Q: The target is anaphase-promoting complex subunit 10.

Target sequence: MTTPNKTPPGADPKQLERTGTVREIGSQAVWSLSSCKPGFGVDQLRDDNLETYWQSDGSQPHLVNIQFRRKTTVKTLCIYADYKSDESYTPSKISVRVGNNFHNLQEIRQLELVEPSGWIHVPLTDNHKKPTRTFMIQIAVLASHQNGRDTHMRQIKIYTPVEESSIGKFPRCTTIDFMMYRSIR

Starting binder: QSEEEEEELEEEIRRLSKFFIDFVNFVAQNAGSSGLEEQLQQLYRQYQEALREIQEEEEEEEEEESSSSSQ

Predicted starting complex, target first:
Amino acid sequence: MTTPNKTPPGADPKQLERTGTVREIGSQAVWSLSSCKPGFGVDQLRDDNLETYWQSDGSQPHLVNIQFRRKTTVKTLCIYADYKSDESYTPSKISVRVGNNFHNLQEIRQLELVEPSGWIHVPLTDNHKKPTRTFMIQIAVLASHQNGRDTHMRQIKIYTPVEESSIGKFPRCTTIDFMMYRSIR
Amino acid sequence: QSEEEEEELEEEIRRLSKFFIDFVNFVAQNAGSSGLEEQLQQLYRQYQEALREIQEEEEEEEEEESSSSSQ
Repeated sequence: MTTPNKTPPGADPKQLERTGTVREIGSQAVWSLSSCKPGFGVDQLRDDNLETYWQSDGSQPHLVNIQFRRKTTVKTLCIYADYKSDESYTPSKISVRVGNNFHNLQEIRQLELVEPSGWIHVPLTDNHKKPTRTFMIQIAVLASHQNGRDTHMRQIKIYTPVEESSIGKFPRCTTIDFMMYRSIR
Repeated sequence: QSEEEEEELEEEIRRLSKFFIDFVNFVAQNAGSSGLEEQLQQLYRQYQEALREIQEEEEEEEEEESSSSSQ
């Protein structure tokens, strides 16, 4: 069973965040791209603004590399692509790979997109529906619509299940909270 | 015990540094884009932030274990 013509959009990932069962964890990763035009890079993929986009500037495949500093549980990847806005820059075939580094990547999902119009939810679970533990995620745009060479993506979000245990959880502390702890003590 | 914590921190930093070097080589090998300089600057900024977070997390753990009012 498939739609006869177009890839339907999935739900807004903020609905998942509101359930409290997942947390967006991409801010804990280091991001790199195979290419980009100046001003159309990683910041545009992560700014929560669907009017901005990454634009590649090179040959296929176009790659987004996402690396965590420790082995991380990942459940769902969300990508925003919109054919009406991006036309031939819109990805049509994507490979998602995971592994320890660039040399140990294994494809866990391959998607074919037909004129997508919104969020695409990519499960990162194994055959037993358990989330994947990985150091690195690579998103490869293998083809774009209308034989376009370059690509656009407007947002990427990565979700991990929320841990209910308090053990091993530390706040990300690049803010006033850390400075206050150091100053007071 | 604290030697084990220092070894774990050193290993995490070493791993992050290896990943950073791999990313720089990756970006340089795929260079041909007009955005190469911006990407390298972004990558360096992200690396520095990750290092800072690792060190701040380790300092926070040490202070909680050793600096409590009764301990």

A: All structures and binding outcomes here are computational estimates, and none has been measured.

Q: True or false: with p.Glu12Tyr + p.Glu60Tyr, the binder no longer binds as well as the starting design.

A: True, it is predicted to bind less well. Binder Glu12 forms salt bridges with target Arg69 and Arg70, while Glu60 has no steady contact. The variant has no reliable pose. Losing the charge pairing may hurt, but neither mutation is tested alone. The starting design remains the parent.

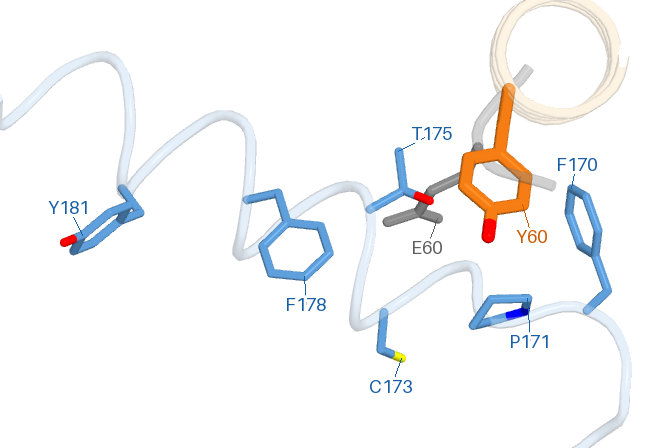
Binder p.Glu60Tyr near target Phe170, Pro171 and Phe178, with the old side chain gray, the new orange and target residues blue. The close-ups each come from a single predicted structure, whose polar contacts are dashed; the text counts only contacts that most of the models share.

Q: After p.Asp22Thr + p.Gln46Leu, does the parent bind more or less avidly?

A: Far less avidly, the predictions suggest, with no dependable pose. Binder Asp22 rests against target Phe102. Binder Gln46 lies against target Val30 and Trp31 and hydrogen-bonds to the Trp31 backbone. Leucine's side chain cannot make that bond, which may contribute.

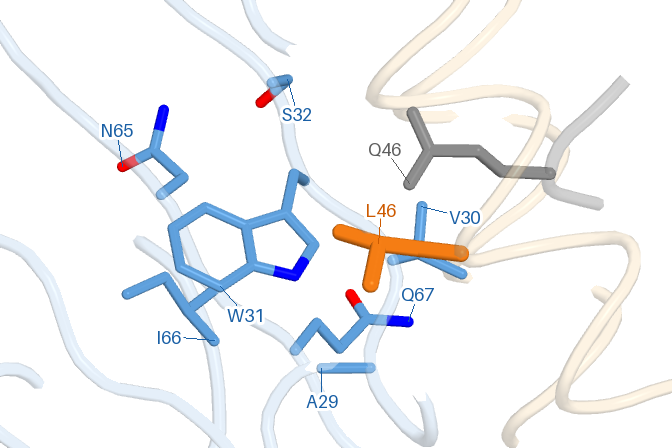
Binder p.Gln46Leu, laid onto the parent's pose, near target Val30, Trp31 and Ser32.

Q: Would p.Gln39Phe + p.Ile54Trp make the binder better?

A: Probably not; it looks far worse in the model, and its placement is uncertain. In the parent's second helix, Gln39 hydrogen-bonds to the backbone of target Leu33, and Ile54 leans on target Arg69. The aromatic replacements remove that bonding group and add bulk; either could matter.

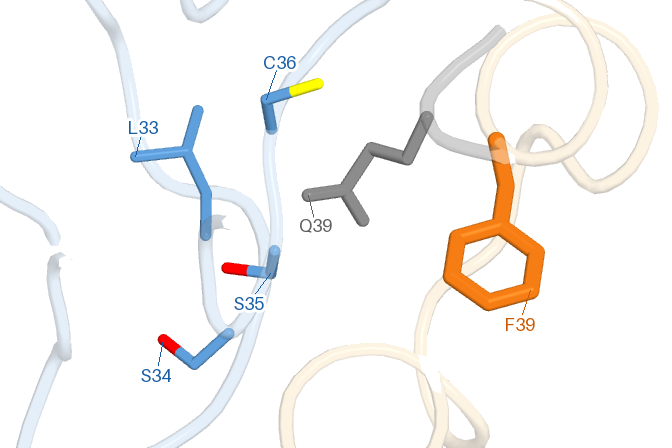
Binder p.Gln39Phe, laid onto the parent's pose, beside target Leu33 through Cys36.

Q: True or false: the p.Glu38His + p.Gln39Leu variant would outperform the parent in binding.

A: False, it is predicted to underperform and lacks a convincing pose. Binder Glu38 touches target Pro38 and hydrogen-bonds to the backbone of target Gly39. Binder position 39 again loses its amide, which suggests that polar contacts matter here, though neither substitution there comes alone.

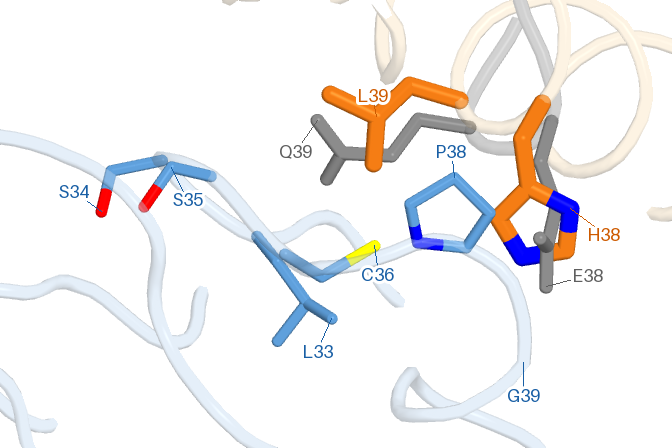
Binder p.Glu38His + p.Gln39Leu near target Leu33, Cys36, Pro38 and Gly39.

Q: Would you expect p.Ser33Leu to destabilise the complex?

A: Yes, the modelled complex is likely destabilised, and no clear pose emerges. Ser33, in the loop between the binder's helices, nestles against target Ser35 and Asp57. Leucine may be too large or too greasy for these polar neighbours.

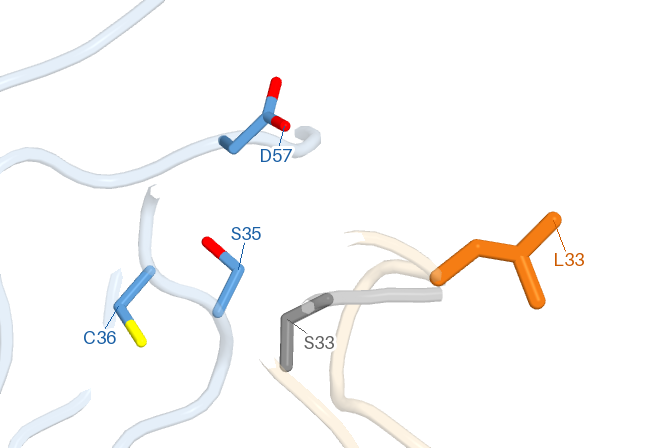
Binder p.Ser33Leu near target Ser35, Cys36 and Asp57.

Q: True or false: with p.Glu5Ile + p.Arg15Phe, the binder no longer binds as well as the parent.

A: False; predicted binding is better now, and this variant becomes the parent. Binder position 5 has no steady contact before or after. In the first helix, Arg15 hydrogen-bonds to the backbone of target Arg69 and touches target Phe135; Phe15 lies against both residues. An uncharged ring plausibly suits their aromatic and cationic side chains.

The pose also shifts: binder Phe26 reaches target Leu33, binder Asn30 bonds to the target Ser34 backbone, and binder Gln39 leaves target Ser35. Neither mutation can take sole credit.

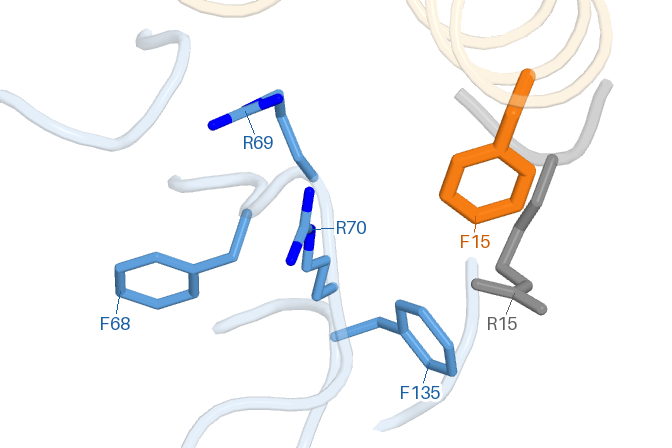
Binder p.Arg15Phe near target Phe68, Arg69, Arg70 and Phe135.

Q: After p.Ile54Gln, is binding more or less avid?

A: Much less avid, by prediction. Binder Ile54 rests on target Arg69, whereas glutamine only grazes target Arg172. In the shifted pose, binder Ser34 gains hydrogen bonds to target Cys36, but binder Glu12, Phe15 and Phe23 lose target Arg70, Phe135 and Val30, respectively. A compact nonpolar side chain may help seat this end.

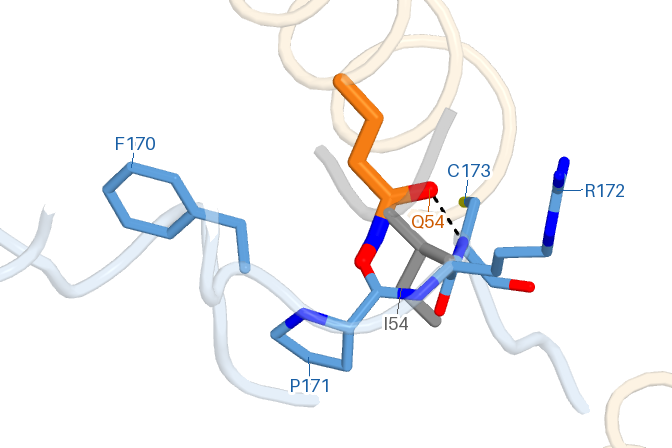
Binder p.Ile54Gln, with the parent laid onto the variant's pose, near target Phe170 through Cys173.

Q: Would p.Asp22Tyr + p.Gly35Leu improve the binder?

A: Probably not; the prediction is far worse, without a trustworthy pose. Binder Gly35 makes a backbone-to-backbone hydrogen bond with target Cys36, and a side chain could obstruct that close approach. Tyrosine could also disturb the fit of binder position 22 against target Phe102.

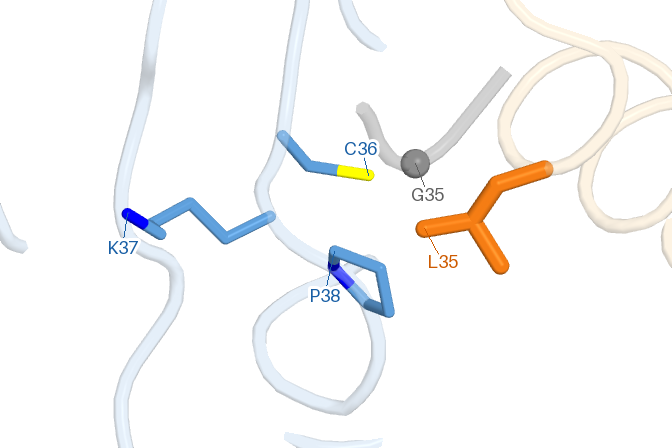
Binder p.Gly35Leu, laid onto the parent's pose, beside target Cys36, Lys37 and Pro38.

Q: True or false: p.Phe23Leu + p.Glu65Trp would outperform the parent.

A: False, it is expected to bind less well. Binder Phe23 spreads across target Val30, Trp31, Ser32, Asn65, Gln67, Phe102 and Met136. In a shifted pose, leucine keeps only Val30, Gln67 and Phe102. Binder position 65 has no steady contact either way, so reduced coverage is the likelier cause, though unproven.

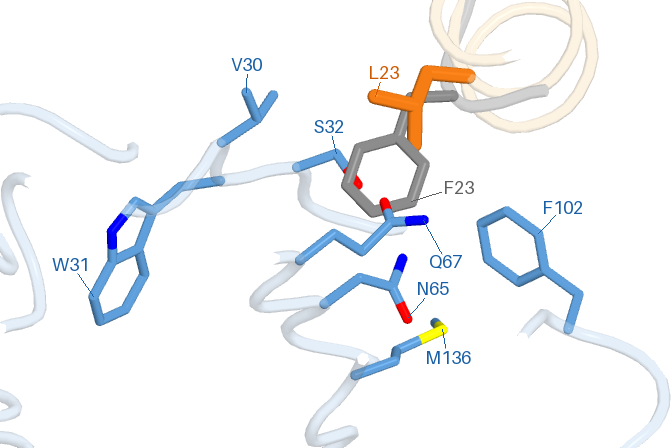
Binder p.Phe23Leu among target Val30, Trp31, Gln67, Phe102 and Met136.

Q: Would you expect p.Glu8Leu + p.Glu57Leu to destabilise the complex?

A: Yes, severe destabilisation is predicted, and the pose is unresolved. Binder Glu57 forms salt bridges with target Arg69 and Arg70, which leucine cannot do. Binder Glu8 has no steady contact, but its replacement may contribute too.

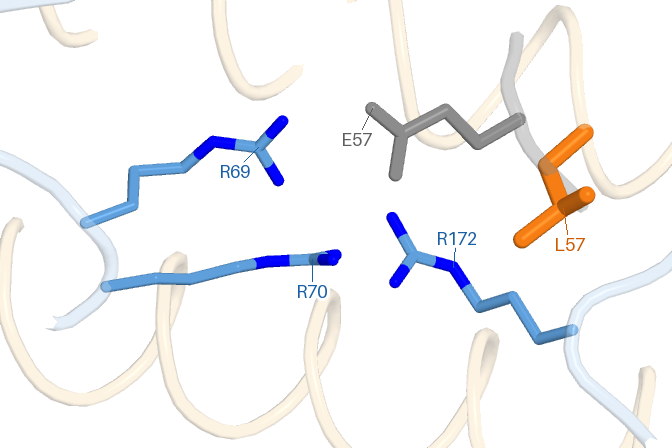
Binder p.Glu57Leu, laid onto the parent's pose, near target Arg69, Arg70 and Arg172.

Q: True or false: with p.Gly35Thr, the binder no longer binds as well.

A: True, computed binding is far weaker, with no reliable placement. This time the glycine changes alone. Its bond to target Cys36 needs no side chain, so the binder's loop probably depends on glycine's small size or backbone freedom. That would also fit the leucine variant.

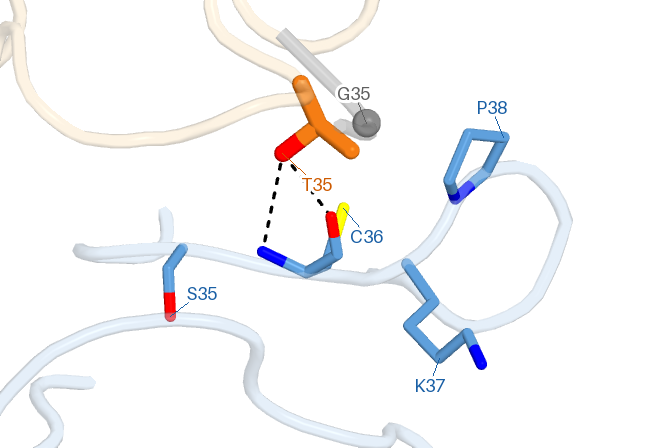
Binder p.Gly35Thr beside target Ser35 through Pro38.

Q: After p.Arg45Lys, does the binder hold on more or less avidly?

A: Less avidly, according to the model. Binder Arg45 forms a salt bridge with target Asp43, while lysine finds no steady partner. The pose shifts, and binder Glu12 loses its salt bridge to target Arg69. The charge is unchanged, so arginine's reach or forked tip may matter.

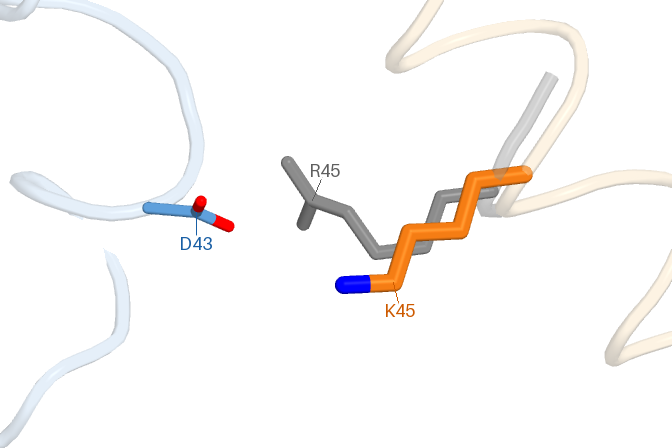
Binder p.Arg45Lys near target Asp43.

Q: Would p.Glu58Tyr make the binder better?

A: Probably, yes; it is predicted to be far better and becomes the parent. Neither residue at this second-helix position steadily touches the target. The pose shifts and binder Phe19 gains contact with target Arg69, but the contacts do not explain so large a gain.

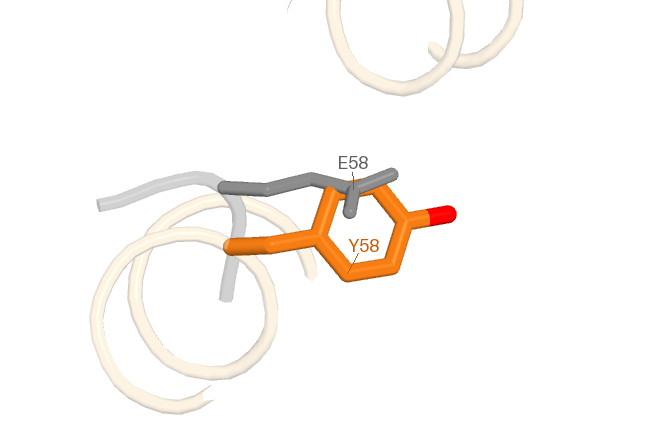
Binder p.Glu58Tyr, with no target residue close enough to draw.

Q: True or false: p.Glu8Ile would outperform the parent.

A: False, its predicted binding is far weaker. Binder Glu8 has no steady contact, and isoleucine merely brushes target Phe178. The pose shifts, bringing binder Asn30 against target Ser34 and binder Gln39 against target Cys36, which leaves the decline unexplained. It does caution against blaming only p.Glu57Leu in the earlier pair that also replaces Glu8.

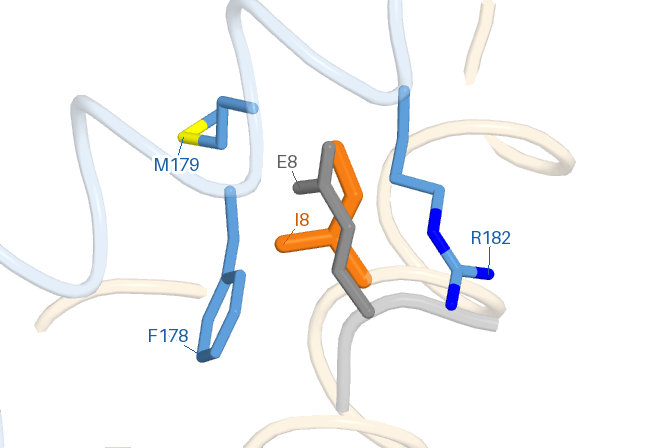
Binder p.Glu8Ile near target Phe178, Met179 and Arg182.

Q: Would you expect p.Phe19Ile to destabilise the complex?

A: No, predicted stability stays about the same, and the parent is kept. At binder position 19, both side chains lie against target Val30, Gln67 and Arg69, so nonpolar bulk seems sufficient without a ring.

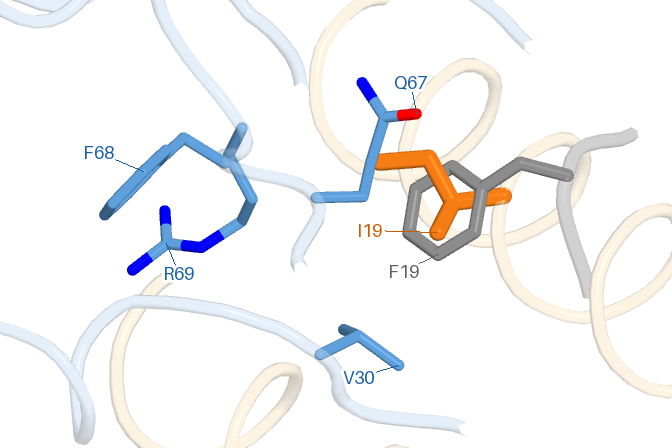
Binder p.Phe19Ile near target Val30, Gln67, Phe68 and Arg69.

Q: Which design comes out best overall?

A: The one carrying p.Glu5Ile + p.Arg15Phe + p.Glu58Tyr. It is predicted to bind far better than the starting design, with a confidently modelled interface.

Final binder: QSEEIEEELEEEIRFLSKFFIDFVNFVAQNAGSSGLEEQLQQLYRQYQEALREIQEEYEEEEEEESSSSSQ

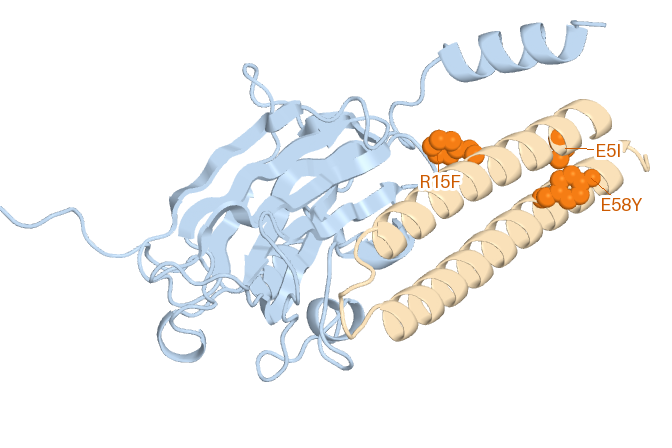
The final complex, with the target pale blue, the binder pale orange and side chains differing from the start as orange spheres.

Q: What does this target want from a binder?

A: The predictions favor a nonpolar face on the binder's first helix: Phe15 against target Arg69 and Phe135, phenylalanine or isoleucine at 19, and Phe23 and Phe26 across the strands around target Asn65 and nearby Phe102. In the binder's loop, they favor small Ser33 and especially Gly35, close to target Cys36.

On the second helix, they favor Arg45 over lysine and a compact nonpolar Ile54. Binder Glu38, Gln39 and Gln46 hydrogen-bond to the target's backbone, while binder Glu12, Glu53 and Glu57 pair with target Arg69 or Arg70. These look worth keeping, though none is tested alone.

Avoid enlarging binder positions 33 and 35 or trading those polar contacts for greasy side chains. Do not assume that positions without contacts are free to change: the predictions strongly favor Tyr58 over glutamate and Glu8 over isoleucine.